# Designing a minibinder against an eL8-family protein

The target is a ribosomal protein eL8/eL30/eS12/Gadd45 domain-containing protein.

Target sequence: MKAGKVVSGEFSTEKAVKTGQACLVIISEEASDNTRKKFQNMCTYYEVPIYFYGTKIDLGIAIGKEFRASLAVTDQGLSTAIEKQLSNSN

Starting binder: MTPAEAFRAIVHEIVREFREEFGPEIAAYVAIKGTNMGRQALKEGEPPDLGFKRRAVAQLREEVKVAKRMEAEEEQNQ

Predicted structure:
Amino acid sequence: MKAGKVVSGEFSTEKAVKTGQACLVIISEEASDNTRKKFQNMCTYYEVPIYFYGTKIDLGIAIGKEFRASLAVTDQGLSTAIEKQLSNSN
Amino acid sequence: MTPAEAFRAIVHEIVREFREEFGPEIAAYVAIKGTNMGRQALKEGEPPDLGFKRRAVAQLREEVKVAKRMEAEEEQNQ
């Protein structure tokens, strides 16, 4: 319960995806091409939804950090709510 | 400052406030939803001002309260 529902940082995000904990991955639009390709391939393999959204500052603000290139949401309910917002960015 | 930058600044204020009141999980949701609300307001020509902030906060608070109520019920059943 208390393990947190959002993790951040390349290592933590990767671990969450590979261990089946990640329900949704968000990568900053400002992330390097290598980072984007890495997580796209990883999320495709592990069948985790992935979105490229926001600046590094936007993602950092979301979790109380200065900036972050990547987040993983590990709670299904929160993931569904956020994914709906990402896919309907009208 | 451009209108887009001004909306982003307001959204960041909102996210910080929600994180302090409701915690980091809610803040993550609000960050995404709030950014979308700012982008839509920009598209519609709404000024990036206190009126936008108040409207956005009111809407987000209601959504958050409903979501937290449902989350608490699921935890009791799991």
């Amino acid at each position: 319960m208390k393990a947190g529902k959002v993790v951040s940082g390349e290592f933590s995000t990767e671990k969450a995806v590979k261990t089946g904990q990640a329900c949704l991955v968000i990568i900053s639009e400002e992330a390097s091409d290598n980072t984007r390709k890495k997580f796209q391939n990883m999320c495709t393999y592990y069948e985790v939804p992935i979105y490229f959204y926001g600046t590094k500052i936007d993602l950092g603000i979301a979790i109380g950090k200065e900036f972050r290139a990547s987040l993983a949401v590990t709670d299904q309910g929160l993931s569904t709510a956020i994914e709906k917002q990402l896919s309907n960015s009208n | 400052m451009t209108p887009a930058e001004a909306f982003r600044a307001i959204v960041h204020e909102i996210v910080r406030e929600f994180r302090e009141e409701f915690g980091p999980e809610i803040a993550a949701y609000v960050a995404i939803k709030g950014t979308n609300m700012g982008r839509q307001a920009l598209k519609e020509g709404e000024p990036p001002d206190l009126g936008f902030k108040r409207r956005a906060v009111a809407q987000l608070r209601e959504e958050v309260k409903v979501a937290k109520r449902m989350e608490a019920e699921e935890e009791q059943n799991q």

Every structure and binding effect described here is computed, not measured.

## Across the binder's three helices

Q: What does E75S, in binder helix 3, do?

A: Predicted binding is essentially unchanged. Neither glutamate nor serine keeps a steady hold on the target here, so the starting binder remains the working design.

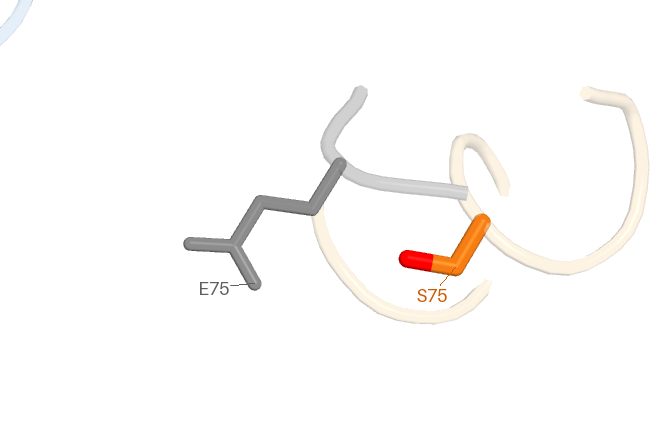
E75S, with the old binder laid onto the new pose, the old side chain gray and the new one orange; target residues, blue in other close-ups, are too distant to draw. Each close-up shows one of several predicted models, with close polar atoms joined by dashes; some don't hold up in repeat predictions, and the text doesn't count them.

Q: How does R8N+Y29S, in helices 1 and 2, fare?

A: It is predicted to bind far worse, with no reliable bound arrangement. The mutant gives up Arg8's salt bridge to target Asp58 and the Tyr29 ring that lies against target Ala81, Ile82 and Gln85. Either substitution could contribute.

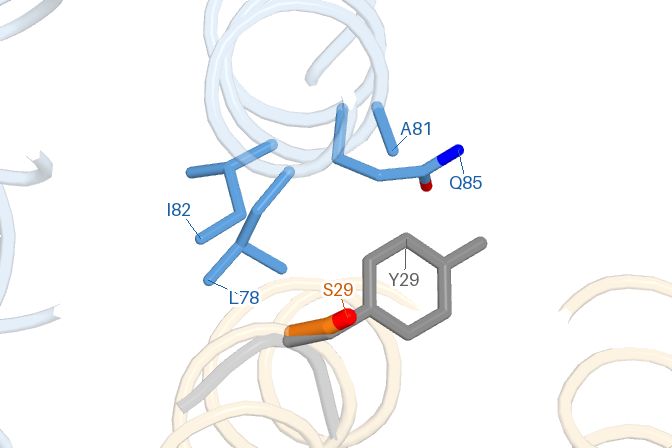
Y29S laid onto the earlier pose, with target Leu78, Ala81, Ile82 and Gln85.

Q: What about R8P alone?

A: The calculation favors it, and it becomes the working design. Pro8 makes no lasting target contact, so the bridge to Asp58 is dispensable. Binder Arg19 gains a hydrogen bond to the backbone of target Ala62, but other contacts disappear, leaving the gain without a clear explanation.

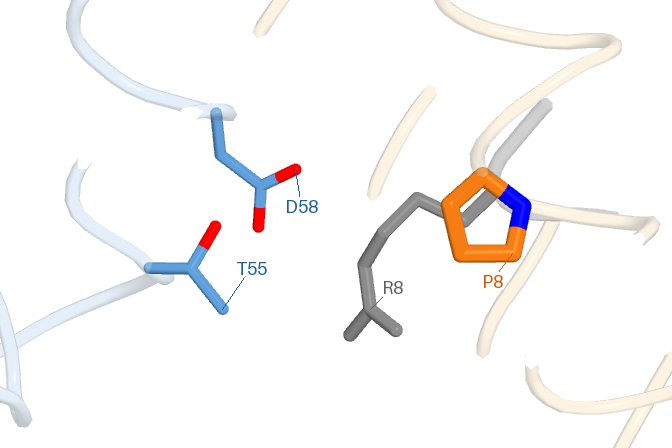
R8P beside target Thr55 and Asp58.

## Helix 2 and its surroundings

Q: What follows from R39Q, late in helix 2?

A: Predicted binding is greatly reduced, and the binder's placement becomes uncertain. Arg39 pairs with target Glu29 and leans on Tyr53. The shorter, neutral glutamine probably cannot fill both roles.

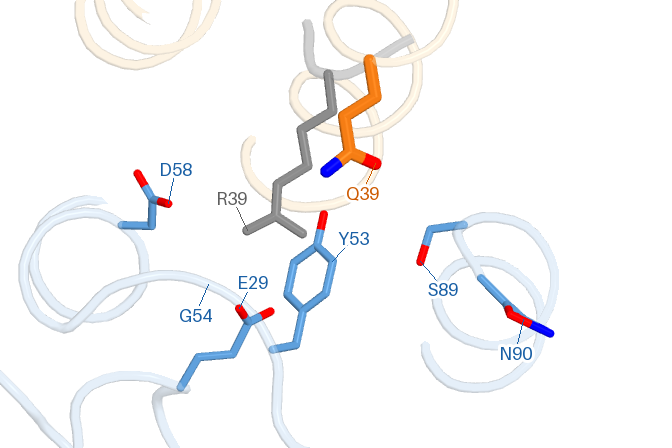
R39Q among target Glu29, Tyr53, Asp58 and Ser89.

Q: How does H12F+P24W, in helices 1 and 2, compare?

A: It underperforms badly in silico, yielding no convincing complex. Phenylalanine cannot reproduce His12's hydrogen bond to target Asp58, and tryptophan adds bulk where Pro24 only grazes target Met1 and Ala62. The two effects cannot be separated.

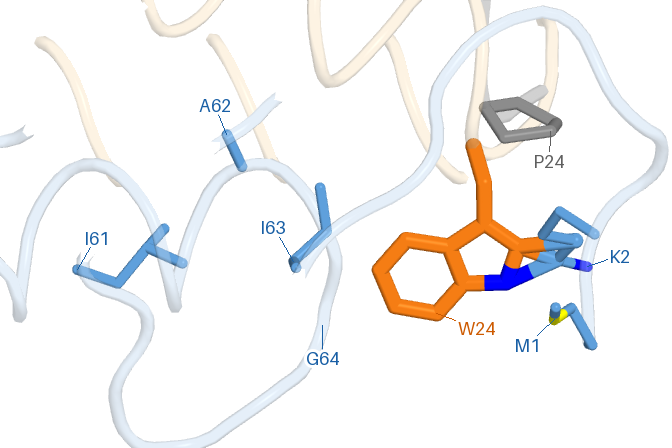
P24W near target Met1, Ile61, Ala62 and Ile63.

Q: And N36D+Q78R, in helix 2 and the binder's tail?

A: This mutant is strongly disfavored by the calculation and has no dependable pose. Asn36 hydrogen-bonds to target Tyr53 and the Gln85 backbone, while Gln78 has no steady partner. Aspartate's lack of a side-chain hydrogen-bond donor is a plausible cause, though it is not tested alone.

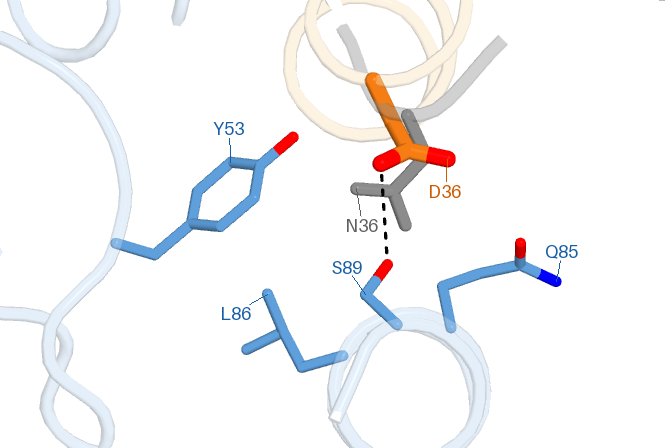
N36D with target Tyr53, Gln85, Leu86 and Ser89.

Q: What happens with K33I+R39Y, both in helix 2?

A: The pair is expected to reduce affinity sharply, and no trustworthy complex emerges. It replaces Lys33, which rests on target Gln85, and removes the charge facing target Glu29. The result echoes R39Q, although Ile33 may share the blame.

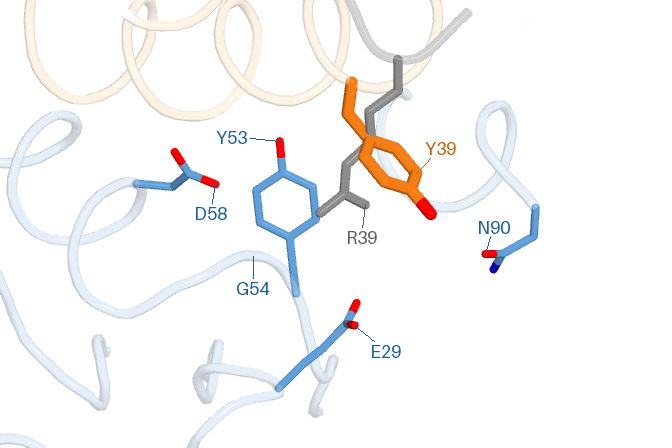
R39Y near target Glu29, Tyr53 and Asp58.

Q: What does E25D, a shorter acid early in helix 2, do?

A: Predicted binding is improved, and the substitution is kept. Like glutamate, Asp25 touches target Lys5, but it also hydrogen-bonds to that residue's backbone, suggesting a better-placed carboxylate. Binder Glu71 gains a salt bridge to Lys5, and Tyr29 regains contact with target Ile82.

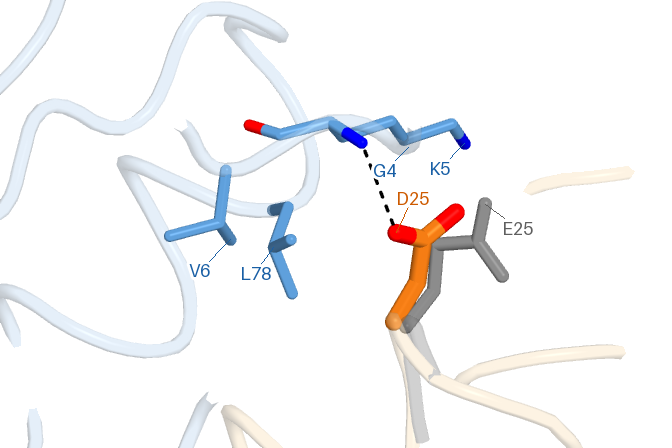
E25D beside target Gly4, Lys5, Val6 and Leu78.

## The middle of helix 2

Q: How does A27R+I32M fare?

A: It is predicted to bind much worse and cannot be placed reliably. Ala27 only brushes target Ala62, whereas Ile32 nestles against target Tyr53, Ile82 and Leu86. Arginine may crowd the first site, or flexible methionine may fit the second poorly.

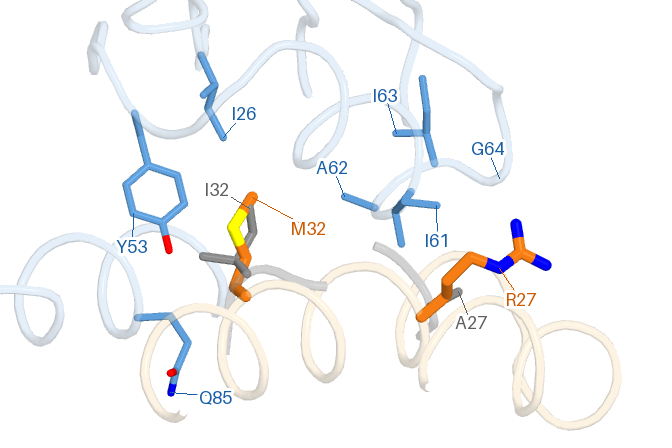
A27R+I32M with target Ile26, Tyr53, Ala62 and Gln85.

Q: What comes of T35L?

A: It outperforms the working design in silico and replaces it. Thr35 touches target Tyr53, while the longer, nonpolar leucine also reaches Asp58, probably filling the space more fully. Binder Arg39 regains its salt bridge to target Glu29, though Lys33 and Glu71 lose polar contacts.

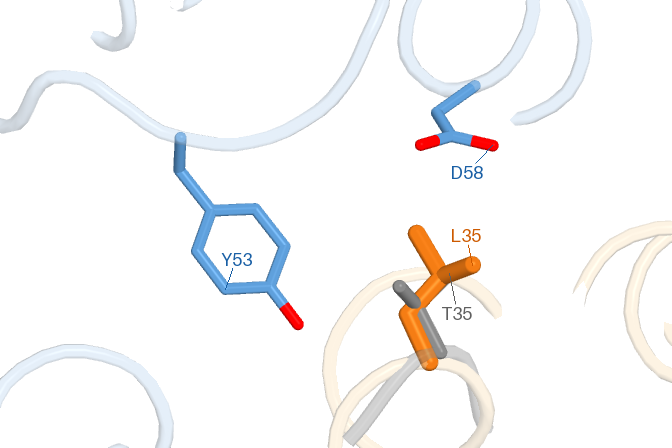
T35L with target Tyr53 and Asp58.

Q: What about K33S?

A: Predicted binding stays about level, so Lys33 remains. Serine still touches target Gln85 and adds a hydrogen bond to it, while binder Asn36 loses its packing against target Tyr53. An extra hydrogen bond need not bring a net gain.

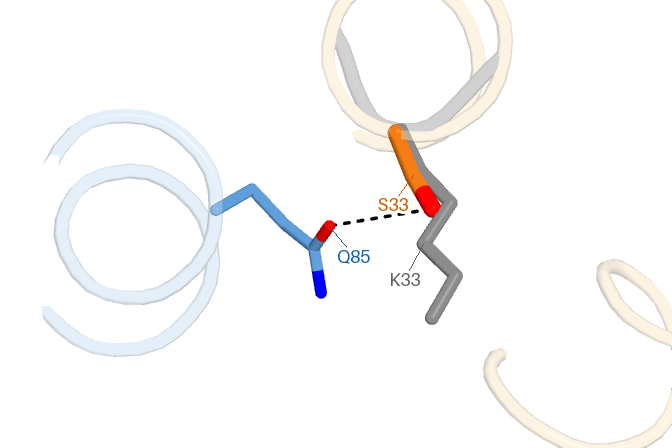
K33S beside target Gln85.

Q: How does L35A compare?

A: It is expected to reduce affinity greatly, so Leu35 stays. Alanine scarcely reaches target Tyr53 and loses Asp58, and binder Arg19, Asn36 and Arg39 all lose polar contacts. Bulk here seems to help seat the wider interface.

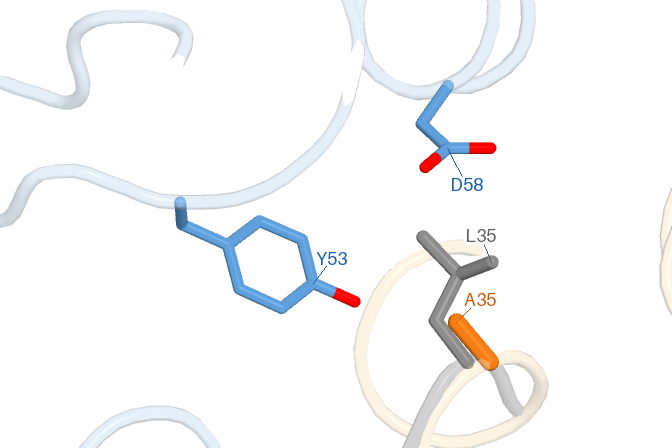
L35A with target Tyr53 and Asp58.

## Helices 2 and 3 together

Q: What does A31L+E71I do?

A: This mutant is predicted to bind better and is carried forward. Ala31 meets only target Ala62, whereas leucine also reaches Asp58 and Leu59. In helix 3, Ile71 lies against target Lys5 and Leu78, where glutamate no longer has a steady partner. Either patch of added packing could explain the gain.

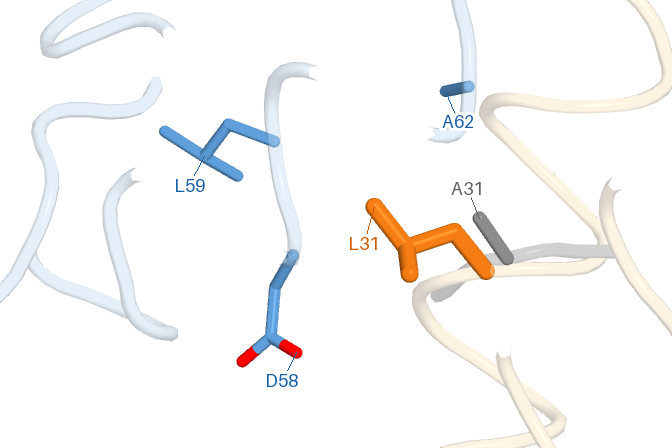
A31L against target Asp58, Leu59 and Ala62.

Q: And K43R+E74S, late in helices 2 and 3?

A: The pair is favored by the calculation and joins the working design. Arg43 hydrogen-bonds to the backbone of target Asn90, where lysine has no lasting contact. Ser74 trades glutamate's packing against target Gln76 and Gly77 for a hydrogen bond to Asp75. Removing a negative charge near that acid may help, but neither substitution is isolated.

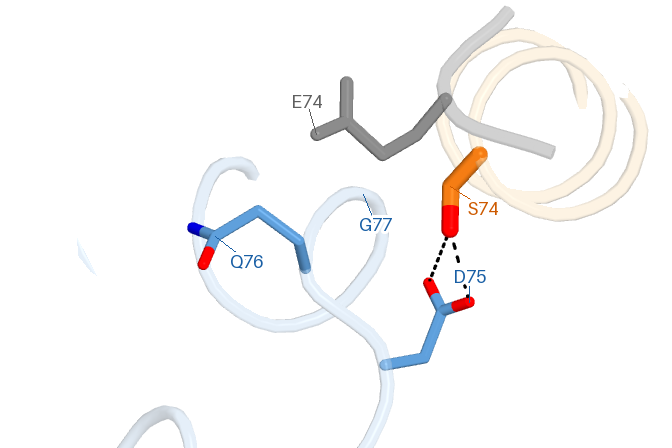
E74S near target Asp75, Gln76 and Gly77.

Q: What follows from K33R+A67V?

A: It is expected to enhance affinity, and both substitutions are kept. Arg33 still rests on target Gln85, without lysine's hydrogen bond. In helix 3, Val67 settles against target Ala81, which alanine hardly reaches. That nonpolar contact may help, though the gain belongs to the pair.

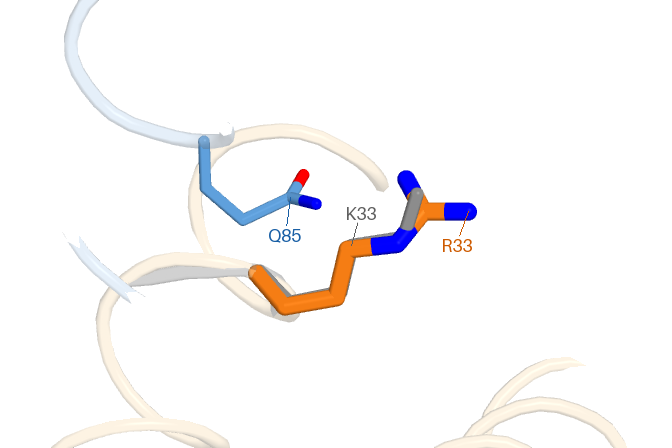
K33R beside target Gln85.

## The target-facing side of helix 2

Q: How does the isomer swap I32L fare?

A: Predicted binding is reduced, and Ile32 stays. Leucine keeps contact with target Tyr53 and Leu86 and exchanges Gln85 for Ile26, but this position's backbone hydrogen bond to Tyr53 disappears. The different branching may shift how the helix sits.

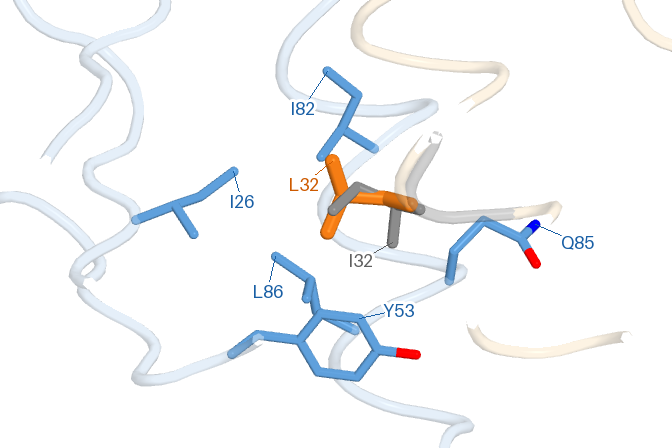
I32L among target Ile26, Tyr53, Ile82, Gln85 and Leu86.

Q: What about the opposite swap one turn along, L35I?

A: Predicted binding is about the same, so Leu35 is retained. Isoleucine likewise covers target Tyr53 and Asp58. Binder Ile32 loses its backbone hydrogen bond here too, so that loss alone is unlikely to explain I32L.

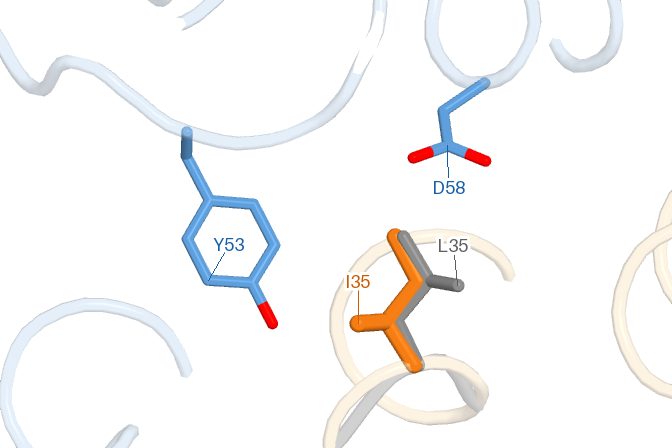
L35I with target Tyr53 and Asp58.

Q: What does R43A do?

A: The calculation finds little difference, and Arg43 stays. In this working design the arginine only skims target Asn90, and alanine has no steady contact. This hints that E74S mattered more in the earlier pair.

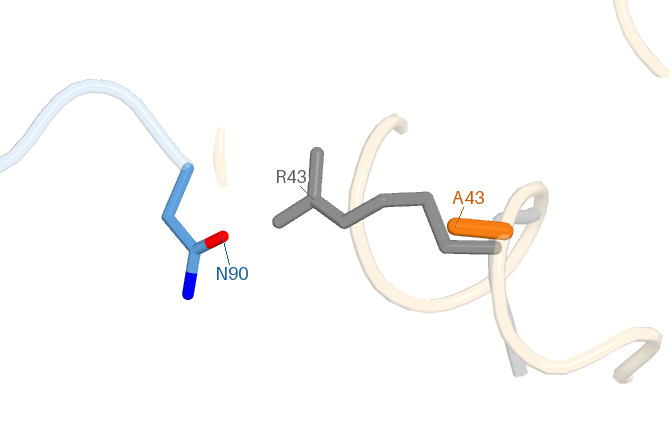
R43A near target Asn90.

## The whole interface

The best design carries R8P+E25D+A31L+K33R+T35L+K43R+A67V+E71I+E74S and is predicted to bind far better than the start.

Final binder: MTPAEAFPAIVHEIVREFREEFGPDIAAYVLIRGLNMGRQALREGEPPDLGFKRRAVAQLREEVKVVKRMIAESEQNQ

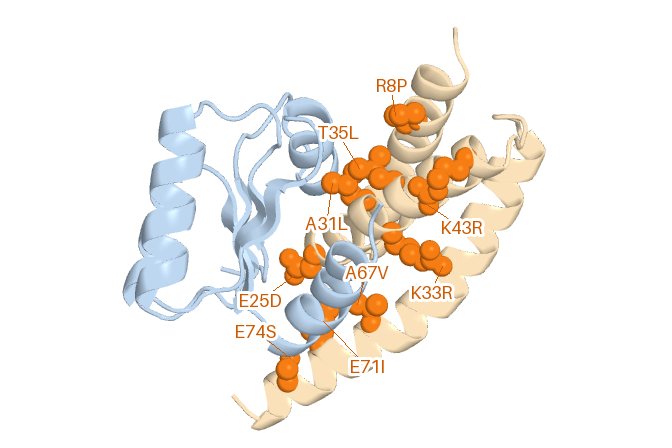
The final complex, with the target pale blue, the binder pale orange and side chains that differ from the start as orange spheres.

The predictions favor a well-filled nonpolar face on binder helix 2. Position 32 prefers isoleucine to leucine against target Tyr53 and Leu86, while position 35 takes either against Tyr53 and Asp58. The favored design also places Leu31 against target Leu59 and Ala62, and Tyr29 against Ala81, Ile82 and Gln85. Binder Val67 and Ile71 extend the packing to target Ala81 and Leu78, although they, like Leu31, are tested only in pairs.

Around this face, the calculations favor well-placed polar groups: binder Asp25 at the backbone of target Lys5 and Val6, His12 at Asp58, Asn36 and Arg39 by Tyr53, and Ser74 at Asp75. Binder positions 33, 43 and 75 tolerate smaller side chains. The predictions argue against shrinking position 35 or replacing Arg39 with a neutral residue and, less certainly because the substitutions come in pairs, against disturbing His12, Tyr29 or Asn36 or adding bulk at positions 24 and 27.